An antibody Fv against a bacterial ABM domain-containing protein

The surface this binder covers on its target, a bacterial ABM domain-containing protein, is mostly helical, with a neighboring strand. It mixes aromatic and other nonpolar side chains with small glycines and charged residues. The binder is an antibody Fv with two chains, VH and VL. All structures and outcomes here are computed predictions, not laboratory measurements.

Target sequence: MSVLTIIARLKAKPGHEADLERELSALLAPTRAEKGCIQYDMHRSHQDPGLFYFYENWESRELWNDHMKTPHITGFGAKQGDLAESWELFEGEKVG

Starting design: VH: EVTLKESGPALVKPTQTLTLTCTFSGFSESLSEMSAGWIRQPPGKALEWLANIQYRDRKYYNPSLKNRLTISKDTSKNQVVLTMTNMDPVDTATYYCARVDFQFFLVWGQGTMVTVSS VL: DIQMTQSPSSLSASVGDRVTITCLASEDISFGLAWYQQKPGKAPKLLIYAVTVLGSGVPSRFSGSGSGTDYTLTISSLQPEDFATYYCQQARKLPLTFGGGTKVEIK

Here is the predicted structure of the unmutated complex.
Amino acid sequence: MSVLTIIARLKAKPGHEADLERELSALLAPTRAEKGCIQYDMHRSHQDPGLFYFYENWESRELWNDHMKTPHITGFGAKQGDLAESWELFEGEKVG
Amino acid sequence: EVTLKESGPALVKPTQTLTLTCTFSGFSESLSEMSAGWIRQPPGKALEWLANIQYRDRKYYNPSLKNRLTISKDTSKNQVVLTMTNMDPVDTATYYCARVDFQFFLVWGQGTMVTVSS
Amino acid sequence: DIQMTQSPSSLSASVGDRVTITCLASEDISFGLAWYQQKPGKAPKLLIYAVTVLGSGVPSRFSGSGSGTDYTLTISSLQPEDFATYYCQQARKLPLTFGGGTKVEIK
């Protein structure tokens, strides 16, 4: 099974940058404790303080699917519409 | 495991106001920490999103229905309420409530059929 | 508003067939796509969200793929219980919008 790489991009709604950062930061510890989580790193853009990226590596797609169903992710999912104006995912594998 | 059940009148006359209630059960969290939405489906037609109410009571409405919709939570009763004014026969549909995560509808109620006729 | 166009509007297939259903968005929706299954007289049931994530209890014969504006639901080996209408839904932008549906019928 090849390692799954996820790059998630979230852009805060105007005025919600600190709230979004706080809620996203709360995902780090519980996600890193999940089965299959190899790497889960949150980044803030230098050009846009309301723009955040996650760099993630997972042992398999199945385990990343399990991650998406966890209480901490679904808990954020209930809040996402109020905090972020957009979110995007890249799904791939390392080639270099 | 969360379950949802819609309740309200099966028959409404034109111009009347429809009030639908969605009751949540089987969850360990407060309804104040959950987001919910309403979707309708006219007989034989596609699904149409109506409204969402987010975890801090932020509300989003389908603009095509202008100021006809009001959504609210009653956390003491684990209920989400939709009100739709000035009903018309074209509003005849099955109305569903759903749990919302990431603006997707993860768990749906069974639906309630509302007929609008004189 | 983002329009979601499903194709085909209906199809006939036999048990065991591989079935694909396409959903085309009028603008880039990235990962903001879900698929729902609806049987006659029943509520829709979540199959897939975020393009690829299976809903709770959804069999692995269902899969989602796509990016940008073009998205596909695949049923690798159609089962008798899979005869239903399937809807896509975009979650990128309000208002949330659904495709017109694809009815999968027994051949």

Numbering runs sequentially along each chain, and residues without a VH or VL label belong to the target. Each trial is compared with the working design, the best so far, which at first is the starting design.

Is predicted binding lower or higher with leucine in place of VH Tyr55? Lower. The tyrosine, in CDR-H2, rests against the target's Lys79 and Asp82. The leucine variant yields no reliable model of the complex, so its contacts are unknown, but a branched side chain may cover these residues less well than a flat ring. Tyrosine stays.

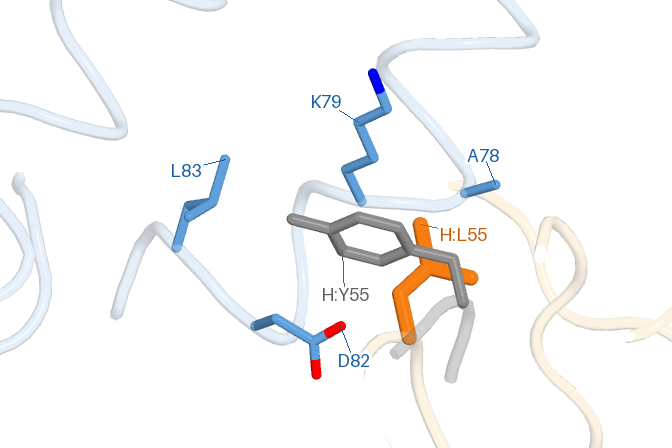
Leucine (orange) in place of VH Tyr55 (gray), with target Ala78, Lys79, Asp82 and Leu83 (blue). In every panel, a dashed line is a polar contact in that particular model; some don't hold up in repeat predictions, and the text doesn't count them.

True or false: phenylalanine in place of VH Tyr55 is predicted to outperform the working design. False, the two tie. Phenylalanine lies against the same Lys79 and Asp82, although elsewhere VH Phe104 leaves target Trp87. The ring, more than its hydroxyl, seems to be what matters. The working design is unchanged.

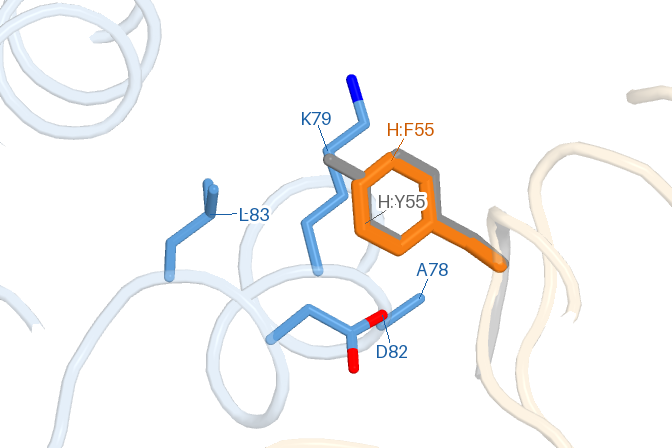
Phenylalanine in place of VH Tyr55, with target Lys79 and Asp82.

Is the binder expected to bind better with glutamine in place of VL Val53? No, far worse. This CDR-L2 valine sits against the target's Trp64 and Met68, and the variant cannot be placed with confidence. A long, polar amide is probably a poor partner for an indole ring and a methionine. Valine is retained.

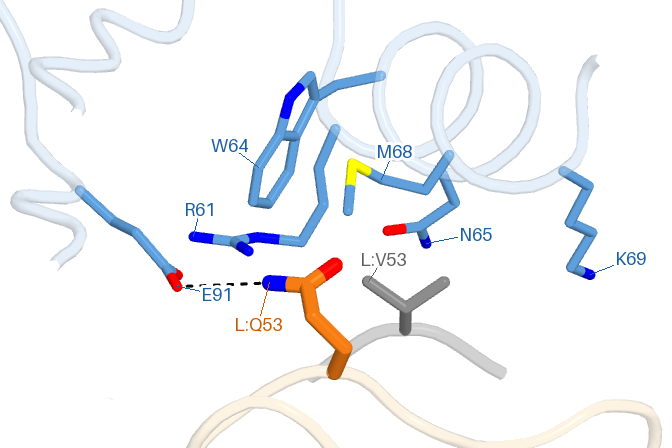
Glutamine in place of VL Val53, with target Trp64, Asn65 and Met68.

Claim: a variant with threonine in place of VH Tyr60 and the working design are predicted to bind about equally. True or false? False; the variant does worse. The tyrosine hydrogen-bonds to target Lys13, Asp82 and the backbone of Gly81. No dependable structure emerges for the variant, but threonine is probably too short to reach those partners, despite its hydroxyl. Tyrosine remains.

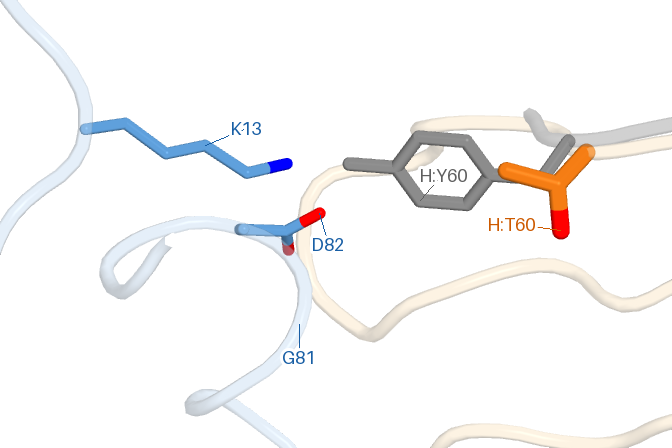
Threonine in place of VH Tyr60, with target Lys13, Gly81 and Asp82.

Is valine in place of VH Asp101 harmful or helpful to the modelled complex? Helpful, by a large margin. Both residues lie against target Thr74 and Gly77, which offer no positive charge to an aspartate. Valine probably covers this spot without the cost of stripping water from a carboxylate. Elsewhere, VH Glu33 gains a salt bridge to Lys79, while VH Phe104 leaves Trp87, VL Ser30 leaves Glu88, and VL Thr52 loses its hydrogen bond to Glu91. VH Val101 joins the working design.

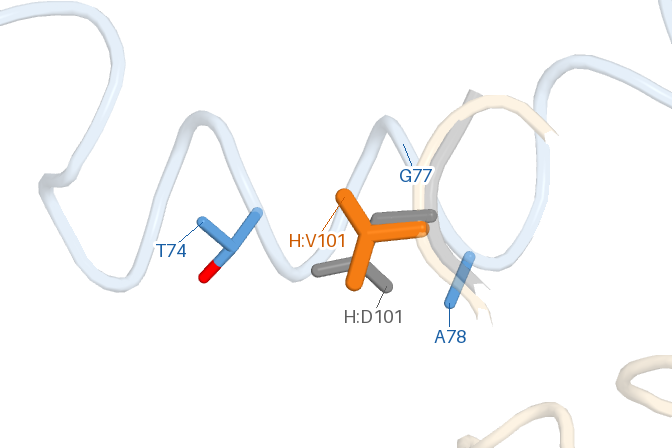
Valine in place of VH Asp101, with target Thr74, Gly77 and Ala78.

Is predicted binding lower or higher with isoleucine in place of VL Val53 and glycine in place of VL Ala91? Neither; it is essentially the same. Isoleucine keeps the nonpolar contacts with Trp64 and Met68, though not the one valine now makes with Asn65. Neither residue at VL position 91 steadily touches the target. VH Gln54 trades its hydrogen bond to Ala78 and its packing against Asp82 for a hydrogen bond to Asp82, which the VH Tyr55 backbone also engages. The pair appears tolerated but is not adopted.

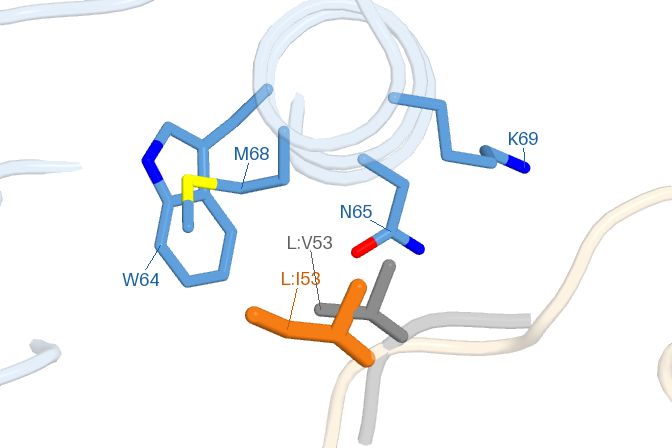
Isoleucine in place of VL Val53, with target Trp64, Asn65 and Met68.

True or false: aspartate in place of VH Glu33 would beat the working design in computed binding. False, they come out level. The shorter acid loses the salt bridge to Lys79 and only grazes Ala78, and VH Gln54 loses its bond to the Ala78 backbone. New hydrogen bonds, from the VH Tyr55 backbone to Asp82 and from VL Thr52 to Glu91, may compensate, or the bridge may be worth little. Glutamate stays.

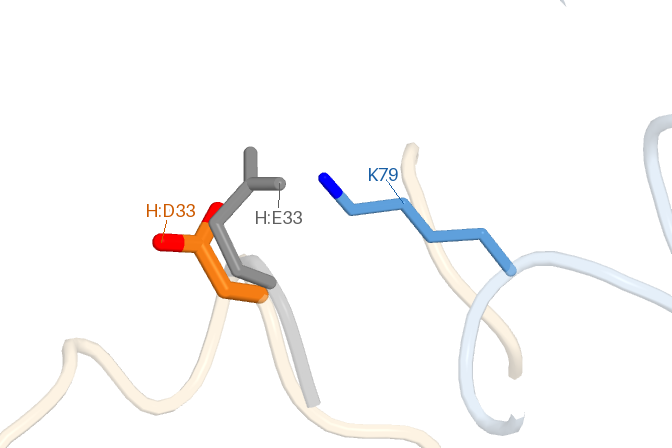
Aspartate in place of VH Glu33, with target Lys79.

Is the binder predicted to bind better with threonine in place of VL Val53? No, worse. Valine fits against Trp64, Asn65 and Met68, whereas threonine merely brushes these and Lys69, though VL Ser30 regains contact with Glu88. Threonine has nearly the shape of valine, with a hydroxyl replacing a methyl, so the result suggests that this patch favors a nonpolar partner. Valine is kept.

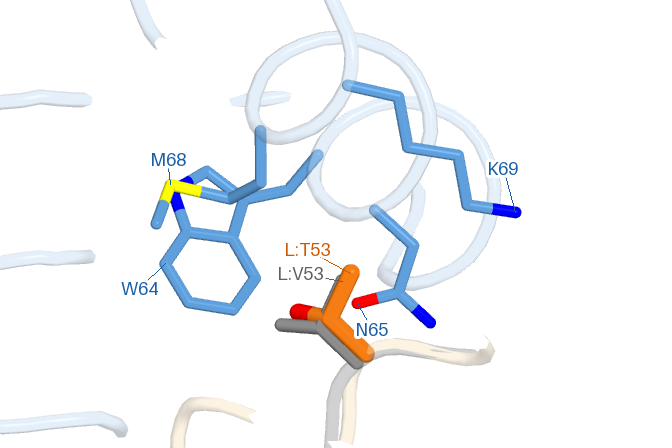
Threonine in place of VL Val53, with target Trp64, Asn65, Met68 and Lys69.

Claim: isoleucine in place of VH Tyr55, together with alanine in place of VH Val101, leaves predicted binding about equal. True or false? False; the variant is far worse. Isoleucine touches Ala78 and Lys79 but leaves Asp82, and alanine keeps Gly77 but no longer reaches Thr74. The VH Glu33 salt bridge and the bond from VH Gln54 to Ala78 also go. Both smaller side chains plausibly cover the helix less well, though their effects cannot be separated. Neither is carried forward.

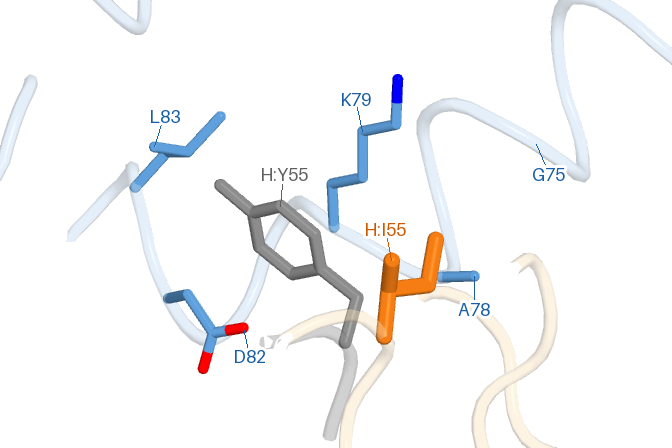
Isoleucine in place of VH Tyr55, with target Ala78, Lys79 and Asp82.

Is glycine in place of VH Gln54 harmful or helpful to the predicted complex? Helpful. Glutamine hydrogen-bonds to the Ala78 backbone and leans on Asp82. Glycine hardly touches Asp82, but the neighboring VH Tyr55 backbone gains a hydrogen bond to it. That bond also appears in earlier ties, so it is unlikely to be the whole explanation; less bulk or more flexibility may let the loop settle. VH Gly54 enters the working design.

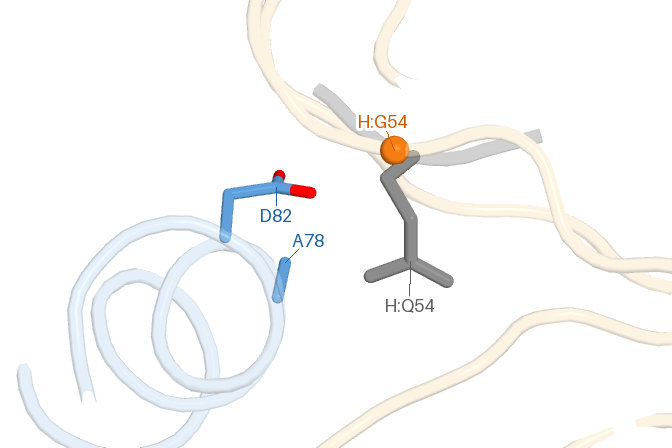
Glycine in place of VH Gln54, with target Ala78 and Asp82.

Is computed binding lower or higher with histidine in place of VH Gly54 and tyrosine in place of VH Phe102? Much lower. Histidine contacts and hydrogen-bonds to Asp82. Tyrosine keeps the phenylalanine's contacts with Ile73, Phe76, Gly77, Gln80 and Trp87 and adds a hydrogen bond to the Ile73 backbone. VL Phe31 and VL Thr52 also gain contacts. However, VH Tyr55 loses its backbone bond to Asp82, VH Tyr60 its bond to Gly81, and VL Arg92 its salt bridge to Glu88. Added bulk at either site may shift the binder, and both substitutions are dropped.

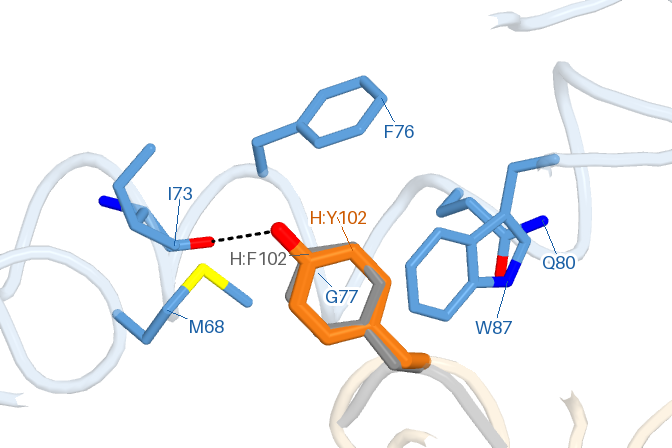
Tyrosine in place of VH Phe102, with target Ile73, Phe76, Gly77, Gln80 and Trp87.

True or false: phenylalanine in place of VH Ser35, with aspartate in place of VH Phe102, is expected to outperform the working design. False, it falls far short. The serine hydrogen-bonds to the Ala78 backbone, and VH Phe102 occupies the largely nonpolar site around Phe76 and Trp87. The variant has no trustworthy modelled position. Crowding near Ala78, a charge in that nonpolar site, or both could be responsible. The working design stands.

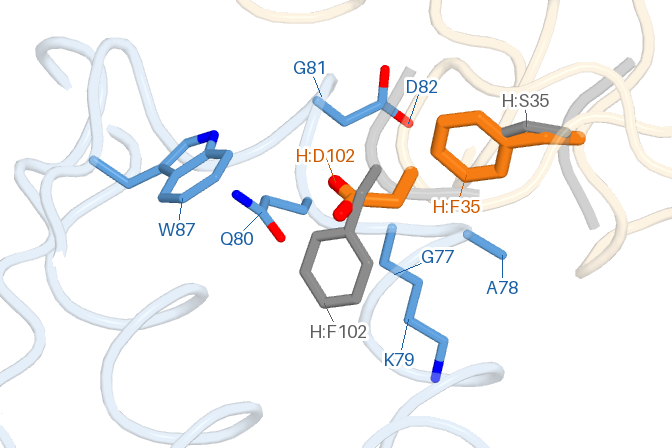
Aspartate in place of VH Phe102 and phenylalanine in place of VH Ser35, with target Gly77, Ala78, Gln80 and Trp87.

Is the binder predicted to bind better with serine in place of VL Thr52? No, about the same. Threonine only skims Arg61, Trp64 and Asn65, and serine skims Arg61 and Asn65. With such light contact, the methyl group seems to contribute little. Threonine stays.

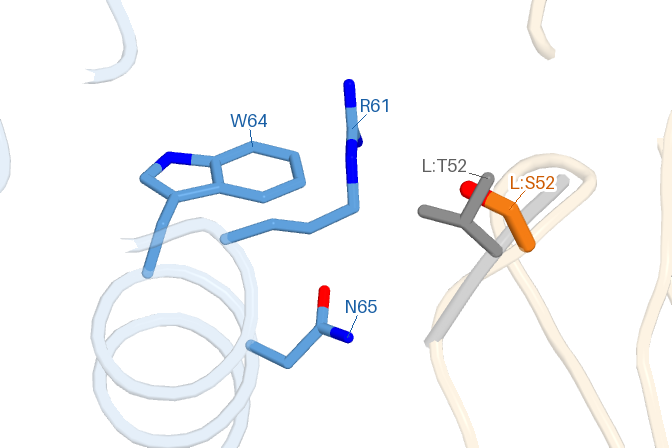
Serine in place of VL Thr52, with target Arg61, Trp64 and Asn65.

Claim: a variant with valine in place of VL Phe31 and isoleucine in place of VL Tyr49 matches the working design in predicted binding. True or false? False; the variant does better. Phenylalanine contacts Leu89, while valine meets both Trp87 and Leu89 on the target's strand. The framework tyrosine's hydrogen bond to the Met68 backbone is lost, and isoleucine makes no lasting contact. VH Gln103 also comes to rest on Gly81. A closer nonpolar fit on the strand may explain the gain, but neither substitution is tested alone. Both are carried forward.

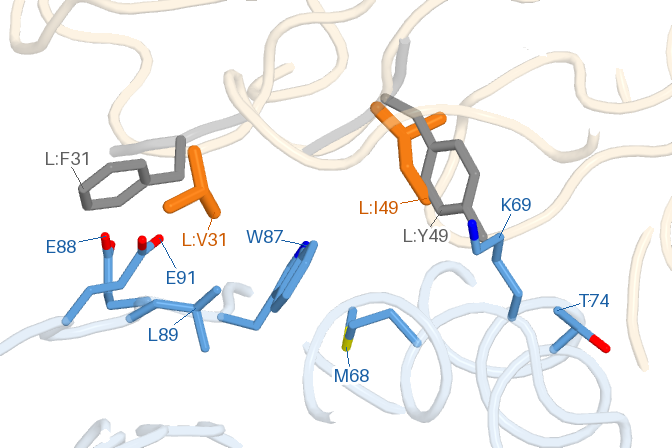
Valine in place of VL Phe31 and isoleucine in place of VL Tyr49, with target Met68, Trp87 and Leu89.

Are tyrosines in place of both VH Val101 and VH Phe102 harmful or helpful to the modelled complex? Very harmful. VH Tyr101 keeps Thr74 and Gly77, adds Ile73 and hydrogen-bonds to the Met68 backbone. VH Tyr102 loses Ile73 but retains the phenylalanine's other contacts, and VH Tyr60 gains a bond to Lys13. These contacts do not readily explain so large a drop, although two adjacent tyrosines may crowd CDR-H3. Neither is kept.

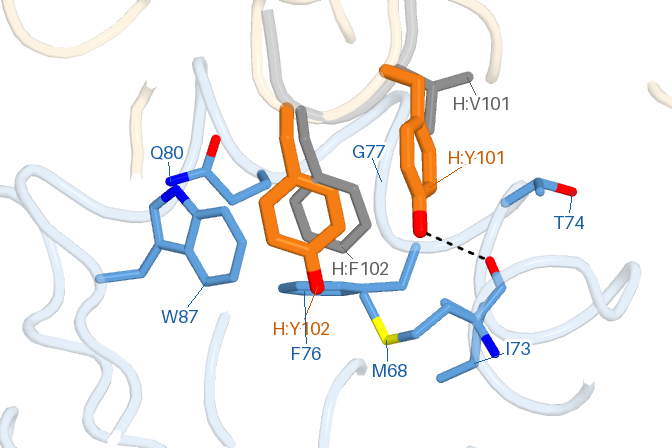
Tyrosines in place of VH Val101 and VH Phe102, with target Met68, Ile73, Thr74, Gly77 and Trp87.

Is predicted binding lower or higher with tyrosine in place of VH Gly54? Lower. Where glycine scarcely meets the target, the ring presses against Gly81 and Asp82. VH Arg58 gains a salt bridge to Asp82 and VH Tyr60 a bond to Lys13, but Asp82 loses its hydrogen bonds to VH Tyr60 and the VH Tyr55 backbone. A large side chain here probably disturbs how CDR-H2 fits around Asp82. Glycine remains.

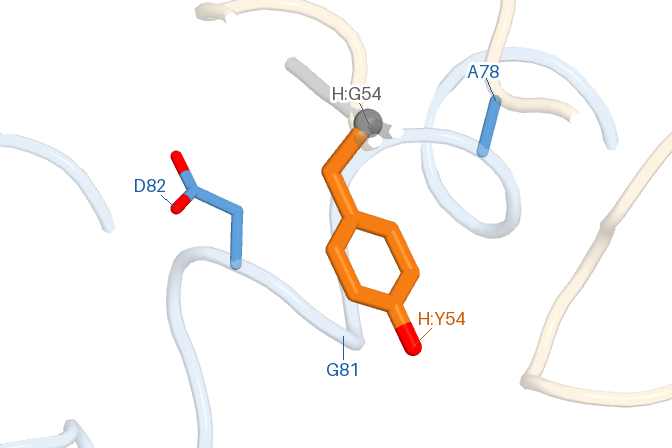
Tyrosine in place of VH Gly54, with target Ala78, Gly81 and Asp82.

True or false: aspartate in place of VH Val101 is predicted to outperform the working design. False, it underperforms. The contacts with Thr74 and Gly77 persist, so the difference probably lies in chemistry, with a charged group again set against an uncharged patch. Valine is retained.

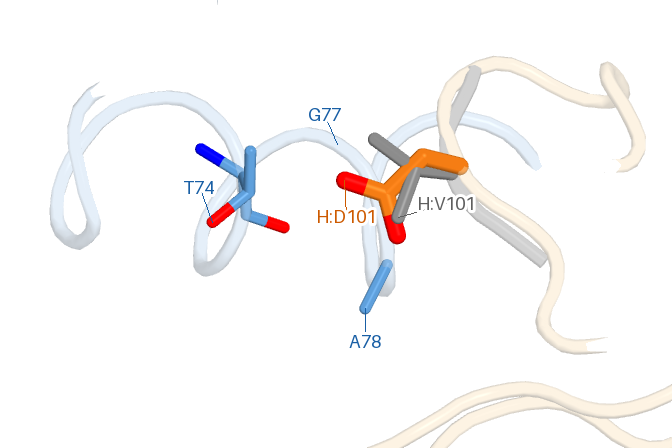
Aspartate in place of VH Val101, with target Thr74, Gly77 and Ala78.

The best design overall has glycine in place of VH Gln54, valine in place of VH Asp101, valine in place of VL Phe31 and isoleucine in place of VL Tyr49. It is predicted to bind far better than the starting design, and its interface is modelled with confidence.

Final design: VH: EVTLKESGPALVKPTQTLTLTCTFSGFSESLSEMSAGWIRQPPGKALEWLANIGYRDRKYYNPSLKNRLTISKDTSKNQVVLTMTNMDPVDTATYYCARVVFQFFLVWGQGTMVTVSS VL: DIQMTQSPSSLSASVGDRVTITCLASEDISVGLAWYQQKPGKAPKLLIIAVTVLGSGVPSRFSGSGSGTDYTLTISSLQPEDFATYYCQQARKLPLTFGGGTKVEIK

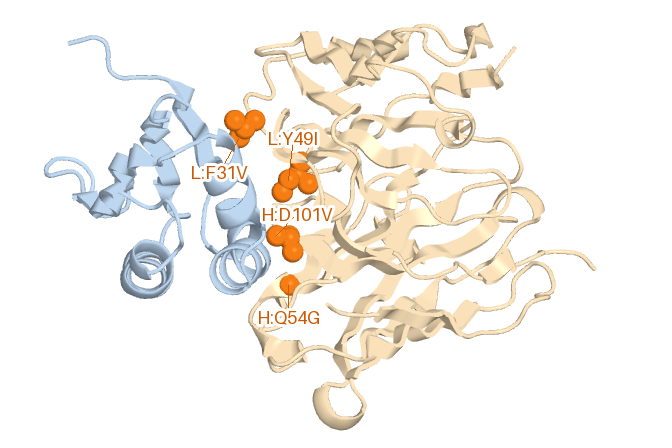
The whole final complex, with the target pale blue, the binder pale orange and the side chains that differ from the start as orange spheres.

Against this target, the predictions favor a nonpolar center in CDR-H3. Valine at VH position 101 covers Thr74 and Gly77 and is clearly preferred to aspartate. VH Phe102 sits among Ile73, Phe76, Gln80 and Trp87, with a backbone hydrogen bond to Gly77. Every variant replacing it fares far worse, though each carries a second substitution. In VL, position 53 suits valine, or apparently isoleucine, against Trp64 and Met68. VL Val31, on Trp87 and Leu89, is favored together with VL Ile49.

Around target Asp82, the predictions favor glycine at VH position 54, an aromatic ring at VH position 55 and the long reach of VH Tyr60. VH Glu33 and VL Thr52 tolerate smaller relatives. The things to avoid are polar side chains at VL position 53, a negative charge at VH position 101, bulk at VH position 54 and, less certainly, tyrosines at VH positions 101 and 102. On this surface, a side chain of suitable size and polarity appears to do more for predicted binding than an added hydrogen bond.